# Editing a nanobody against an integron gene cassette protein

The target is a bacterial integron gene cassette protein, or possibly one domain of it.

Target sequence: MTPERFNEIVGEIKDRFGVESEFEEEIEDIPEGKLSGIIFVTPVGKMKLEFSRTPSVVDSKTIYSKLQGSAGDTEYTYDLDDIKYSMKAYKDENGEWIEVEKTGLF

Starting nanobody binder, numbered sequentially like the target: QVQLQESGGGLVQAGGSLRLSCAASGTDLSIYYVGWYRQAPGKEREFVATISTGGSTIYADSVKGRFTISRDNAKNTVYLQMNSLKPEDTAVYYCAVAKEGRLFPPYWGQGTQVTVSS

All structures and effects on binding here are computed predictions, not measurements.

## 1. L103I

Is the L103I variant predicted to bind the target more weakly than the starting design, or more strongly?

More strongly, the prediction says, so it becomes the running best. In the binder's CDR3 loop, Ile103 rests against the same target residues as Leu103 did: Thr42, Val44, Met47 and Leu105. Nearby, binder Pro106 picks up target Arg16, while binder Phe104 stops packing against target Leu105. Both isomers offer hydrophobic bulk to a mostly nonpolar patch, and the contacts do not explain the gain.

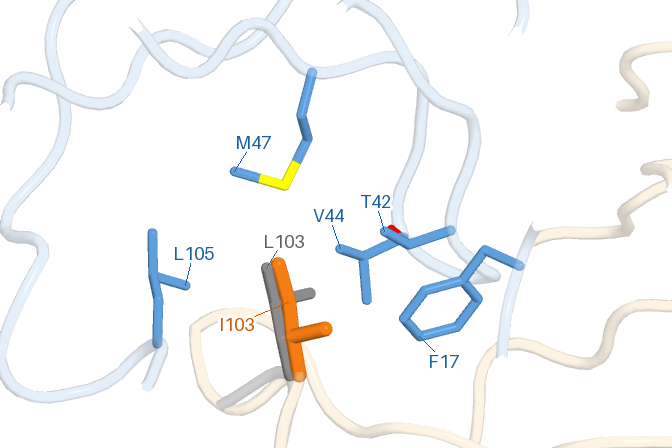
L103I, with the old side chain in gray, the new one in orange, and target Phe17, Thr42, Val44, Met47 and Leu105 in blue. Only one of the repeated predictions is pictured each time, with dashes for its possible hydrogen bonds; the discussion ignores those that don't recur across predictions.

## 2. G35R, A96P, F104Y

Tell me plainly whether G35R, A96P and F104Y together help or harm predicted binding.

They harm predicted binding greatly, leaving no reliable pose. Binder Gly35 in CDR1 and Ala96 in CDR3 only grazed target Pro43, whereas Phe104 lay against the target's Glu12, Ile13, Arg16, Phe17 and Phe106. Arginine may crowd the first site, proline may distort the backbone, and tyrosine's hydroxyl may lack a partner. Any of these could be responsible.

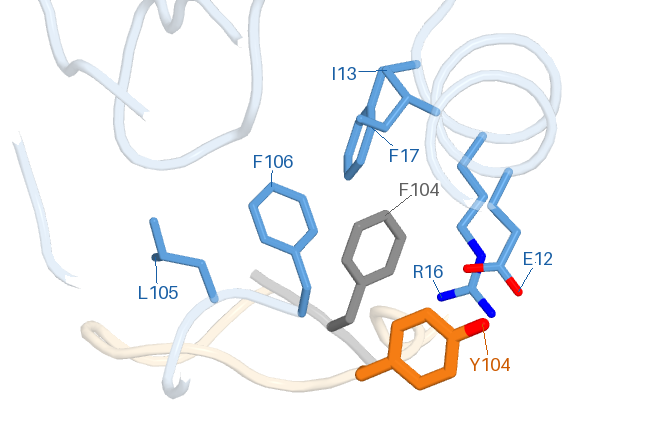
F104Y laid onto the earlier design's pose, with target Glu12, Ile13, Arg16, Phe17, Leu105 and Phe106.

## 3. G35V, K99W, E100Y

Could you briefly describe how the G35V, K99W, E100Y variant fares against the running best?

It is predicted to fare far worse, and cannot be placed dependably on the target. Binder Gly35 skimmed target Pro43, CDR3's Lys99 and Glu100 skimmed target Val44, and Glu100 also brushed target Lys91. The edits add bulk at all three sites and remove an acid near that lysine, which may outweigh any new packing.

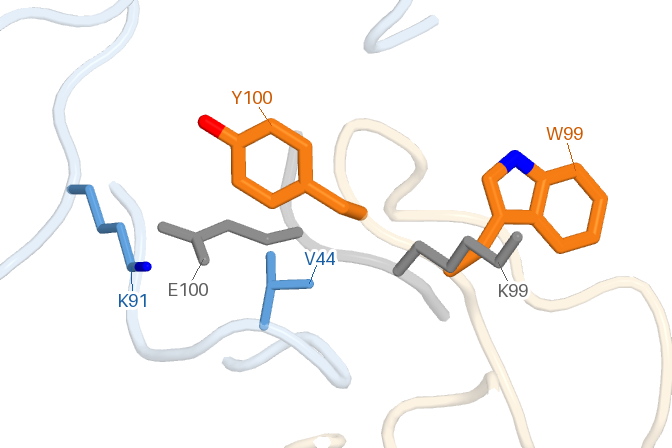
E100Y and K99W, shown with target Val44 and Lys91.

## 4. R102E

What consequence does R102E have for modelled binding?

Essentially none is predicted, and the running best stays. Binder Arg102 in CDR3 had only a glancing contact with target Gly104, and Glu102 has a similarly faint one with target Val44. Its neighbors trade contacts: binder Pro105 gains target Phe17 and Pro43, for instance, while binder Ile103 loses target Thr42. Tolerating a charge reversal suggests that this side chain contributes little.

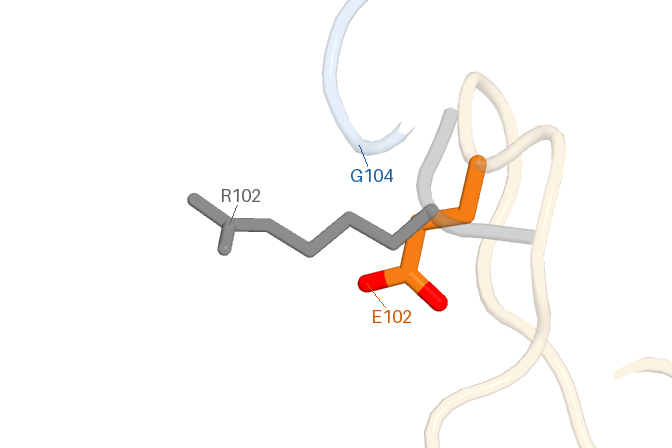
R102E, shown with target Gly104.

## 5. Y33R, A96L, G101L

Y33R, A96L and G101L: keep or toss, binding-wise?

Toss; predicted binding worsens sharply, and no trustworthy pose remains. Binder Tyr33 in CDR1 covered the target's Pro43 and Val44, nonpolar residues that offer arginine no countercharge. The leucines replace small binder residues: Ala96, beside target Pro43, and Gly101, beside target Gly104 and Leu105. Losing that glycine might restrict CDR3, but the three effects cannot be separated.

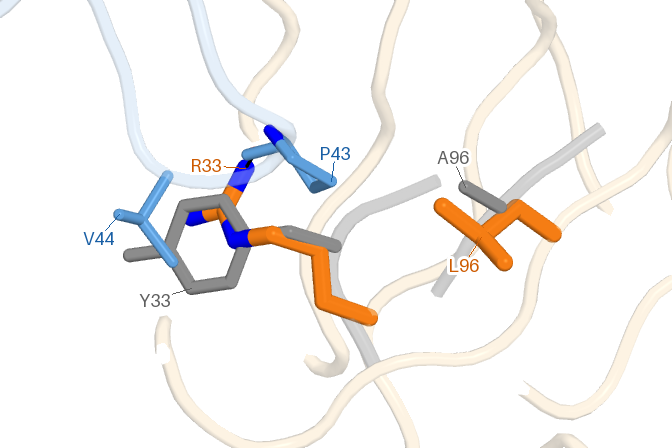
Y33R and A96L, shown with target Pro43 and Val44.

## 6. V97Y, E100Y, R102L

Is the V97Y, E100Y, R102L variant expected to bind more weakly than the running best, or more strongly?

Much more weakly, by prediction, and no convincing pose emerges. These CDR3 positions made only light contact: Val97 with target Pro43, Glu100 with target Val44 and Lys91, and Arg102 with target Gly104. Two new rings and two lost charges could reshape the loop. E100Y has now appeared in two large setbacks, though never alone.

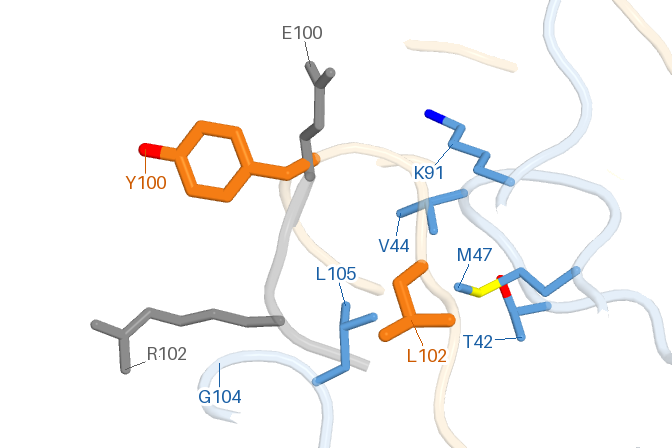
E100Y and R102L laid onto the earlier design's pose, with target residues including Val44, Lys91 and Gly104.

## 7. G35A, V97T, F104G

Tell me plainly whether G35A, V97T and F104G help or harm.

They are predicted to do severe harm, and the binder's placement becomes uncertain. G35A and V97T are modest changes at binder positions that skirted target Pro43. F104G removes the whole side chain that lay against target Ile13, Phe17, Phe106 and their neighbors. That lost hydrophobic packing is a plausible cause, although the other edits may contribute.

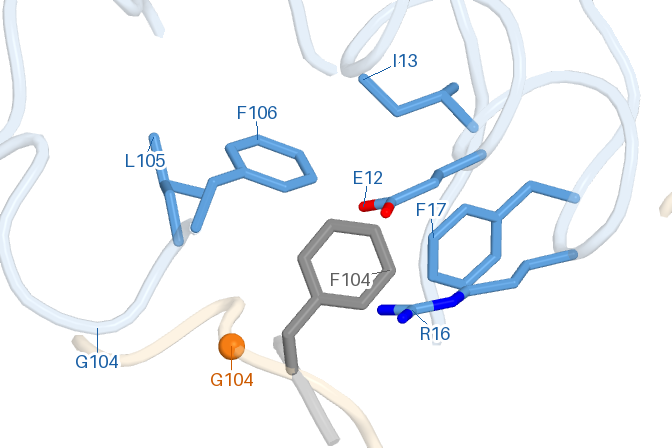
F104G, shown with target residues including Glu12, Ile13, Arg16, Phe17 and Phe106.

## 8. Y33D, G101K, P106R

How does the Y33D, G101K, P106R variant fare against the running best?

Far worse, by prediction, with no credible pose. Each edit introduces a charge. Binder Asp33 replaces the ring on target Pro43 and Val44, and Lys101 replaces CDR3's flexible glycine. Arg106 replaces a CDR3 proline that leaned on target Arg16 and Phe17, so repulsion from Arg16 is one possible cost.

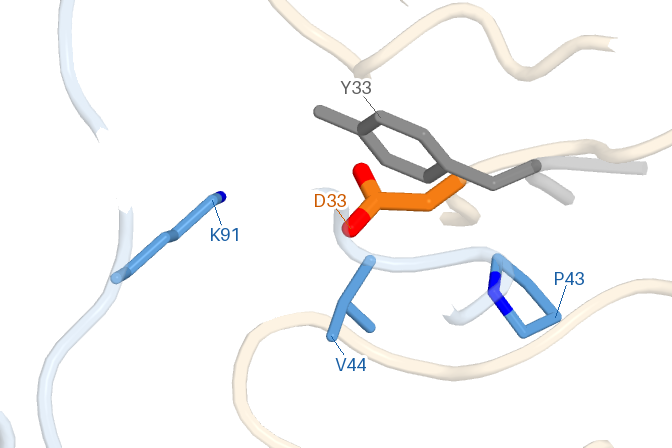
Y33D, shown with target Pro43, Val44 and Lys91.

## 9. I58N, A96D, K99L

What consequence do I58N, A96D and K99L have for computed binding?

Predicted binding becomes stronger, and all three pass into the running best. Binder Ala96 hardly reached target Pro43, but Asp96 forms a salt bridge with target Arg16 and packs against Phe17. In CDR2, Asn58 gives up Ile58's faint contact with target Gly45, while CDR3's Leu99 grazes target Val44 just as lysine did.

Binder Arg45 and Ile103 also gain hydrogen bonds to the backbones of target Asp15 and Leu105, respectively, while binder Pro106 and Trp108 let go of Arg16. The new charge pair is an appealing explanation, but it is not tested alone.

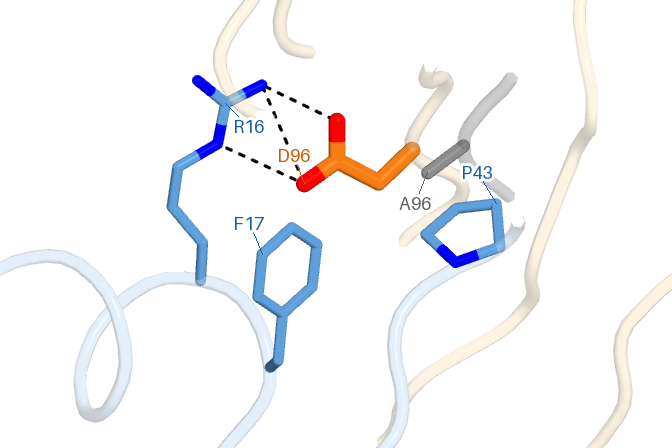
A96D, shown with target Arg16, Phe17 and Pro43.

## 10. V34T, F104V, Y107D

V34T, F104V and Y107D: keep or toss?

Toss; binding is expected to worsen. Binder Val104 makes a backbone hydrogen bond to target Arg16 but loses all of Phe104's packing, suggesting that valine is too short here. At the end of CDR3, Asp107 loses the backbone hydrogen bond that Tyr107 made to Arg16. In CDR1, Thr34 remains as marginal to target Pro43 as Val34 was.

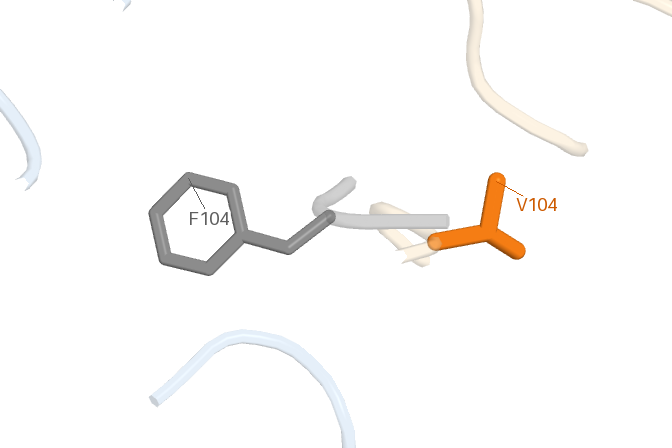
F104V, with the old binder laid onto the new pose and no target residue close enough to be drawn.

## 11. I103L

Is the I103L variant predicted to bind more weakly than the running best, or more strongly?

Probably neither; the predictions are roughly equal, and Ile103 stays. Binder Leu103 loses target Phe40 but keeps Thr42, Met47, Leu105 and Phe106, along with the backbone hydrogen bond to Leu105. Isoleucine's earlier advantage therefore seems to depend on the surrounding sequence, and here either isomer serves.

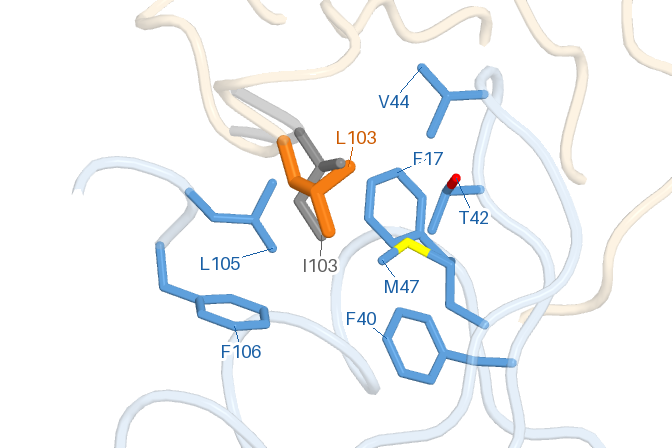
I103L, shown with target residues including Phe40, Thr42, Met47, Leu105 and Phe106.

## 12. T50I

Tell me plainly whether T50I helps or harms.

It harms predicted binding badly, and this single edit is enough to lose a reliable pose. Binder Thr50 in CDR2 sat against target Pro43. Isoleucine is larger and lacks threonine's hydroxyl, so the site may be too tight for it or may need the polar group. A nonpolar neighbor does not guarantee that a greasier side chain will suit.

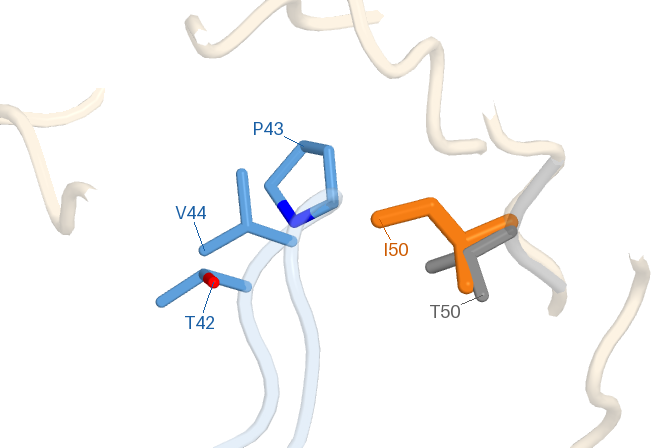
T50I laid onto the earlier design's pose, with target Thr42, Pro43 and Val44.

## 13. Y33S, D96Y, F104L

Could you describe how the Y33S, D96Y, F104L variant fares against the running best?

It is predicted to fare better, and becomes the running best. Binder Ser33 still touches target Pro43 and Val44, and binder Leu104 keeps all five of Phe104's target partners, so neither site appears to need a ring. Binder Tyr96 trades the salt bridge for packing on target Arg16 and retains Phe17; an aromatic face can suit both arginine and phenylalanine.

Binder Trp108 also regains Arg16, while Tyr107 loses its hydrogen bond there. The salt bridge is evidently dispensable, but credit belongs to the three edits together.

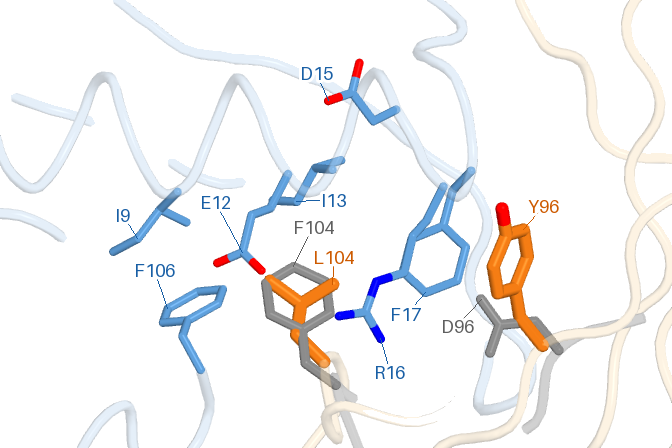
F104L and D96Y, shown with target residues including Glu12, Ile13, Arg16, Phe17 and Phe106.

## 14. G35S, Y96I, L104F

What consequence do G35S, Y96I and L104F have for modelled binding?

Binding becomes weaker in the prediction, so none is kept. Binder Ser35 presses on target Pro43 more than glycine did, and binder Thr50 swaps its packing on Pro43 for a hydrogen bond to that residue's backbone. Binder Ile96 keeps target Arg16 and Phe17, and the restored Phe104 adds target Ile9. These contacts do not account for the decline, though crowding near Pro43 is conceivable.

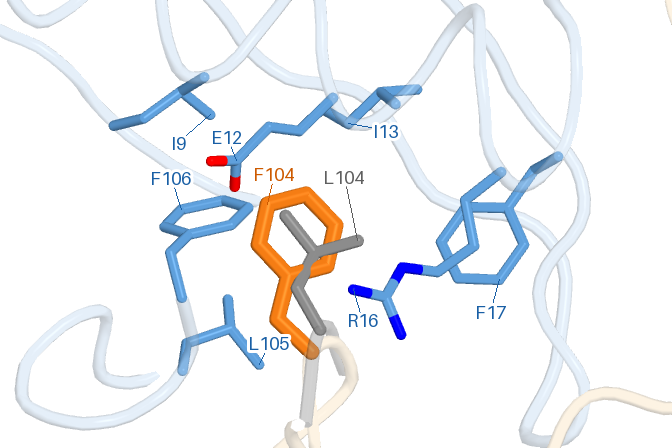
L104F, shown with target residues including Ile9, Glu12, Ile13, Arg16, Phe17 and Phe106.

## 15. Y96A, R102D, I103Y

Y96A, R102D and I103Y: keep or toss, for binding's sake?

Toss; predicted binding worsens. Binder Ala96 no longer reaches target Arg16 or Phe17, and Asp102 loses Arg102's light touch on target Gly104 and Leu105. Binder Tyr103 shifts toward target Val44 and Val100, giving up Phe40, Phe106 and the backbone hydrogen bond with Leu105. Lost packing at both 96 and 103 could explain the result.

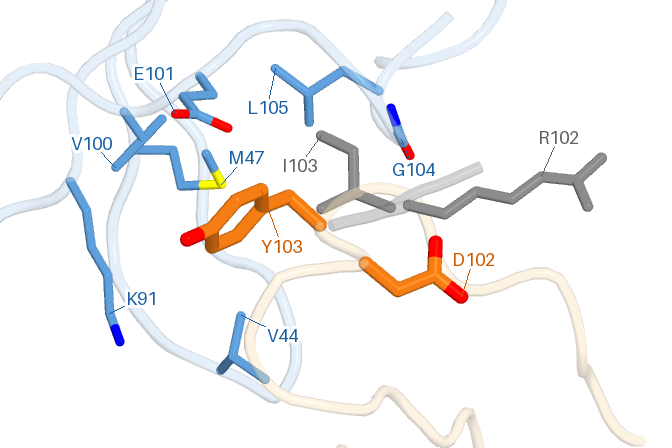
I103Y and R102D, shown with target residues including Val44, Met47, Val100, Gly104 and Leu105.

## 16. R102D, I103Y, L104F

Is the R102D, I103Y, L104F variant expected to bind more weakly than the running best, or more strongly?

Far more weakly, according to the prediction, and it is dropped. Binder Asp102 only brushes target Val44 and Thr103. Binder Tyr103 again loses the backbone hydrogen bond, now lying against target Val44, Met47, Lys91 and Val100. Binder Phe104 moves toward target Phe40, Ala89 and Leu105, abandoning Glu12, Arg16 and Phe17. Since phenylalanine sat well here before, its altered neighbors may be displacing the loop.

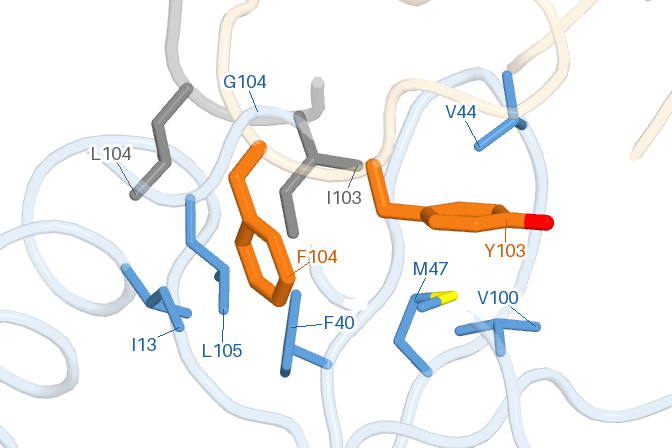
L104F and I103Y, shown with target residues including Ile13, Phe40, Val44, Met47, Val100 and Leu105.

## What this target wants from a binder

The best design overall is variant 13, which carries Y33S, I58N, A96Y, K99L, L103I and F104L. It has a confidently modelled interface and is predicted to bind far better than the starting design.

Final sequence: QVQLQESGGGLVQAGGSLRLSCAASGTDLSIYSVGWYRQAPGKEREFVATISTGGSTNYADSVKGRFTISRDNAKNTVYLQMNSLKPEDTAVYYCYVALEGRILPPYWGQGTQVTVSS

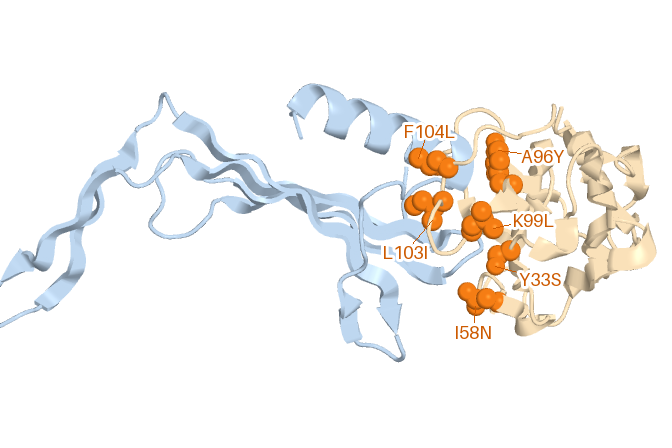
The whole final complex, with the target in pale blue, the binder in pale orange, and side chains that differ from the start as orange spheres.

The predictions favor two hydrophobic anchors in CDR3. Binder position 103 suits isoleucine or leucine, set against target Met47, Leu105 and Phe106 with a backbone hydrogen bond to Leu105. Position 104 suits leucine or phenylalanine, long enough to reach target Ile13, Phe17 and Phe106. Position 96 does well engaging target Arg16 and Phe17, with tyrosine in the best design and aspartate in its predecessor.

Around target Pro43, the favored binder residues are small: Ser33, Gly35, Thr50 and Ala98. Binder Glu100 forms a salt bridge with target Lys91. The binder's framework supplies the rest and was never varied: Tyr37 and Phe47 meet target Val41, Arg45 and Trp108 meet target Arg16, and Tyr37 and Arg45 flank target Phe17.

The clearest edit to avoid is T50I, the only one predicted to harm binding on its own. On the weaker evidence of combined edits, the predictions also disfavor replacing binder Gly35 or Gly101, a charge at 33, tyrosine at 97, 100 or 103, and glycine or valine at 104.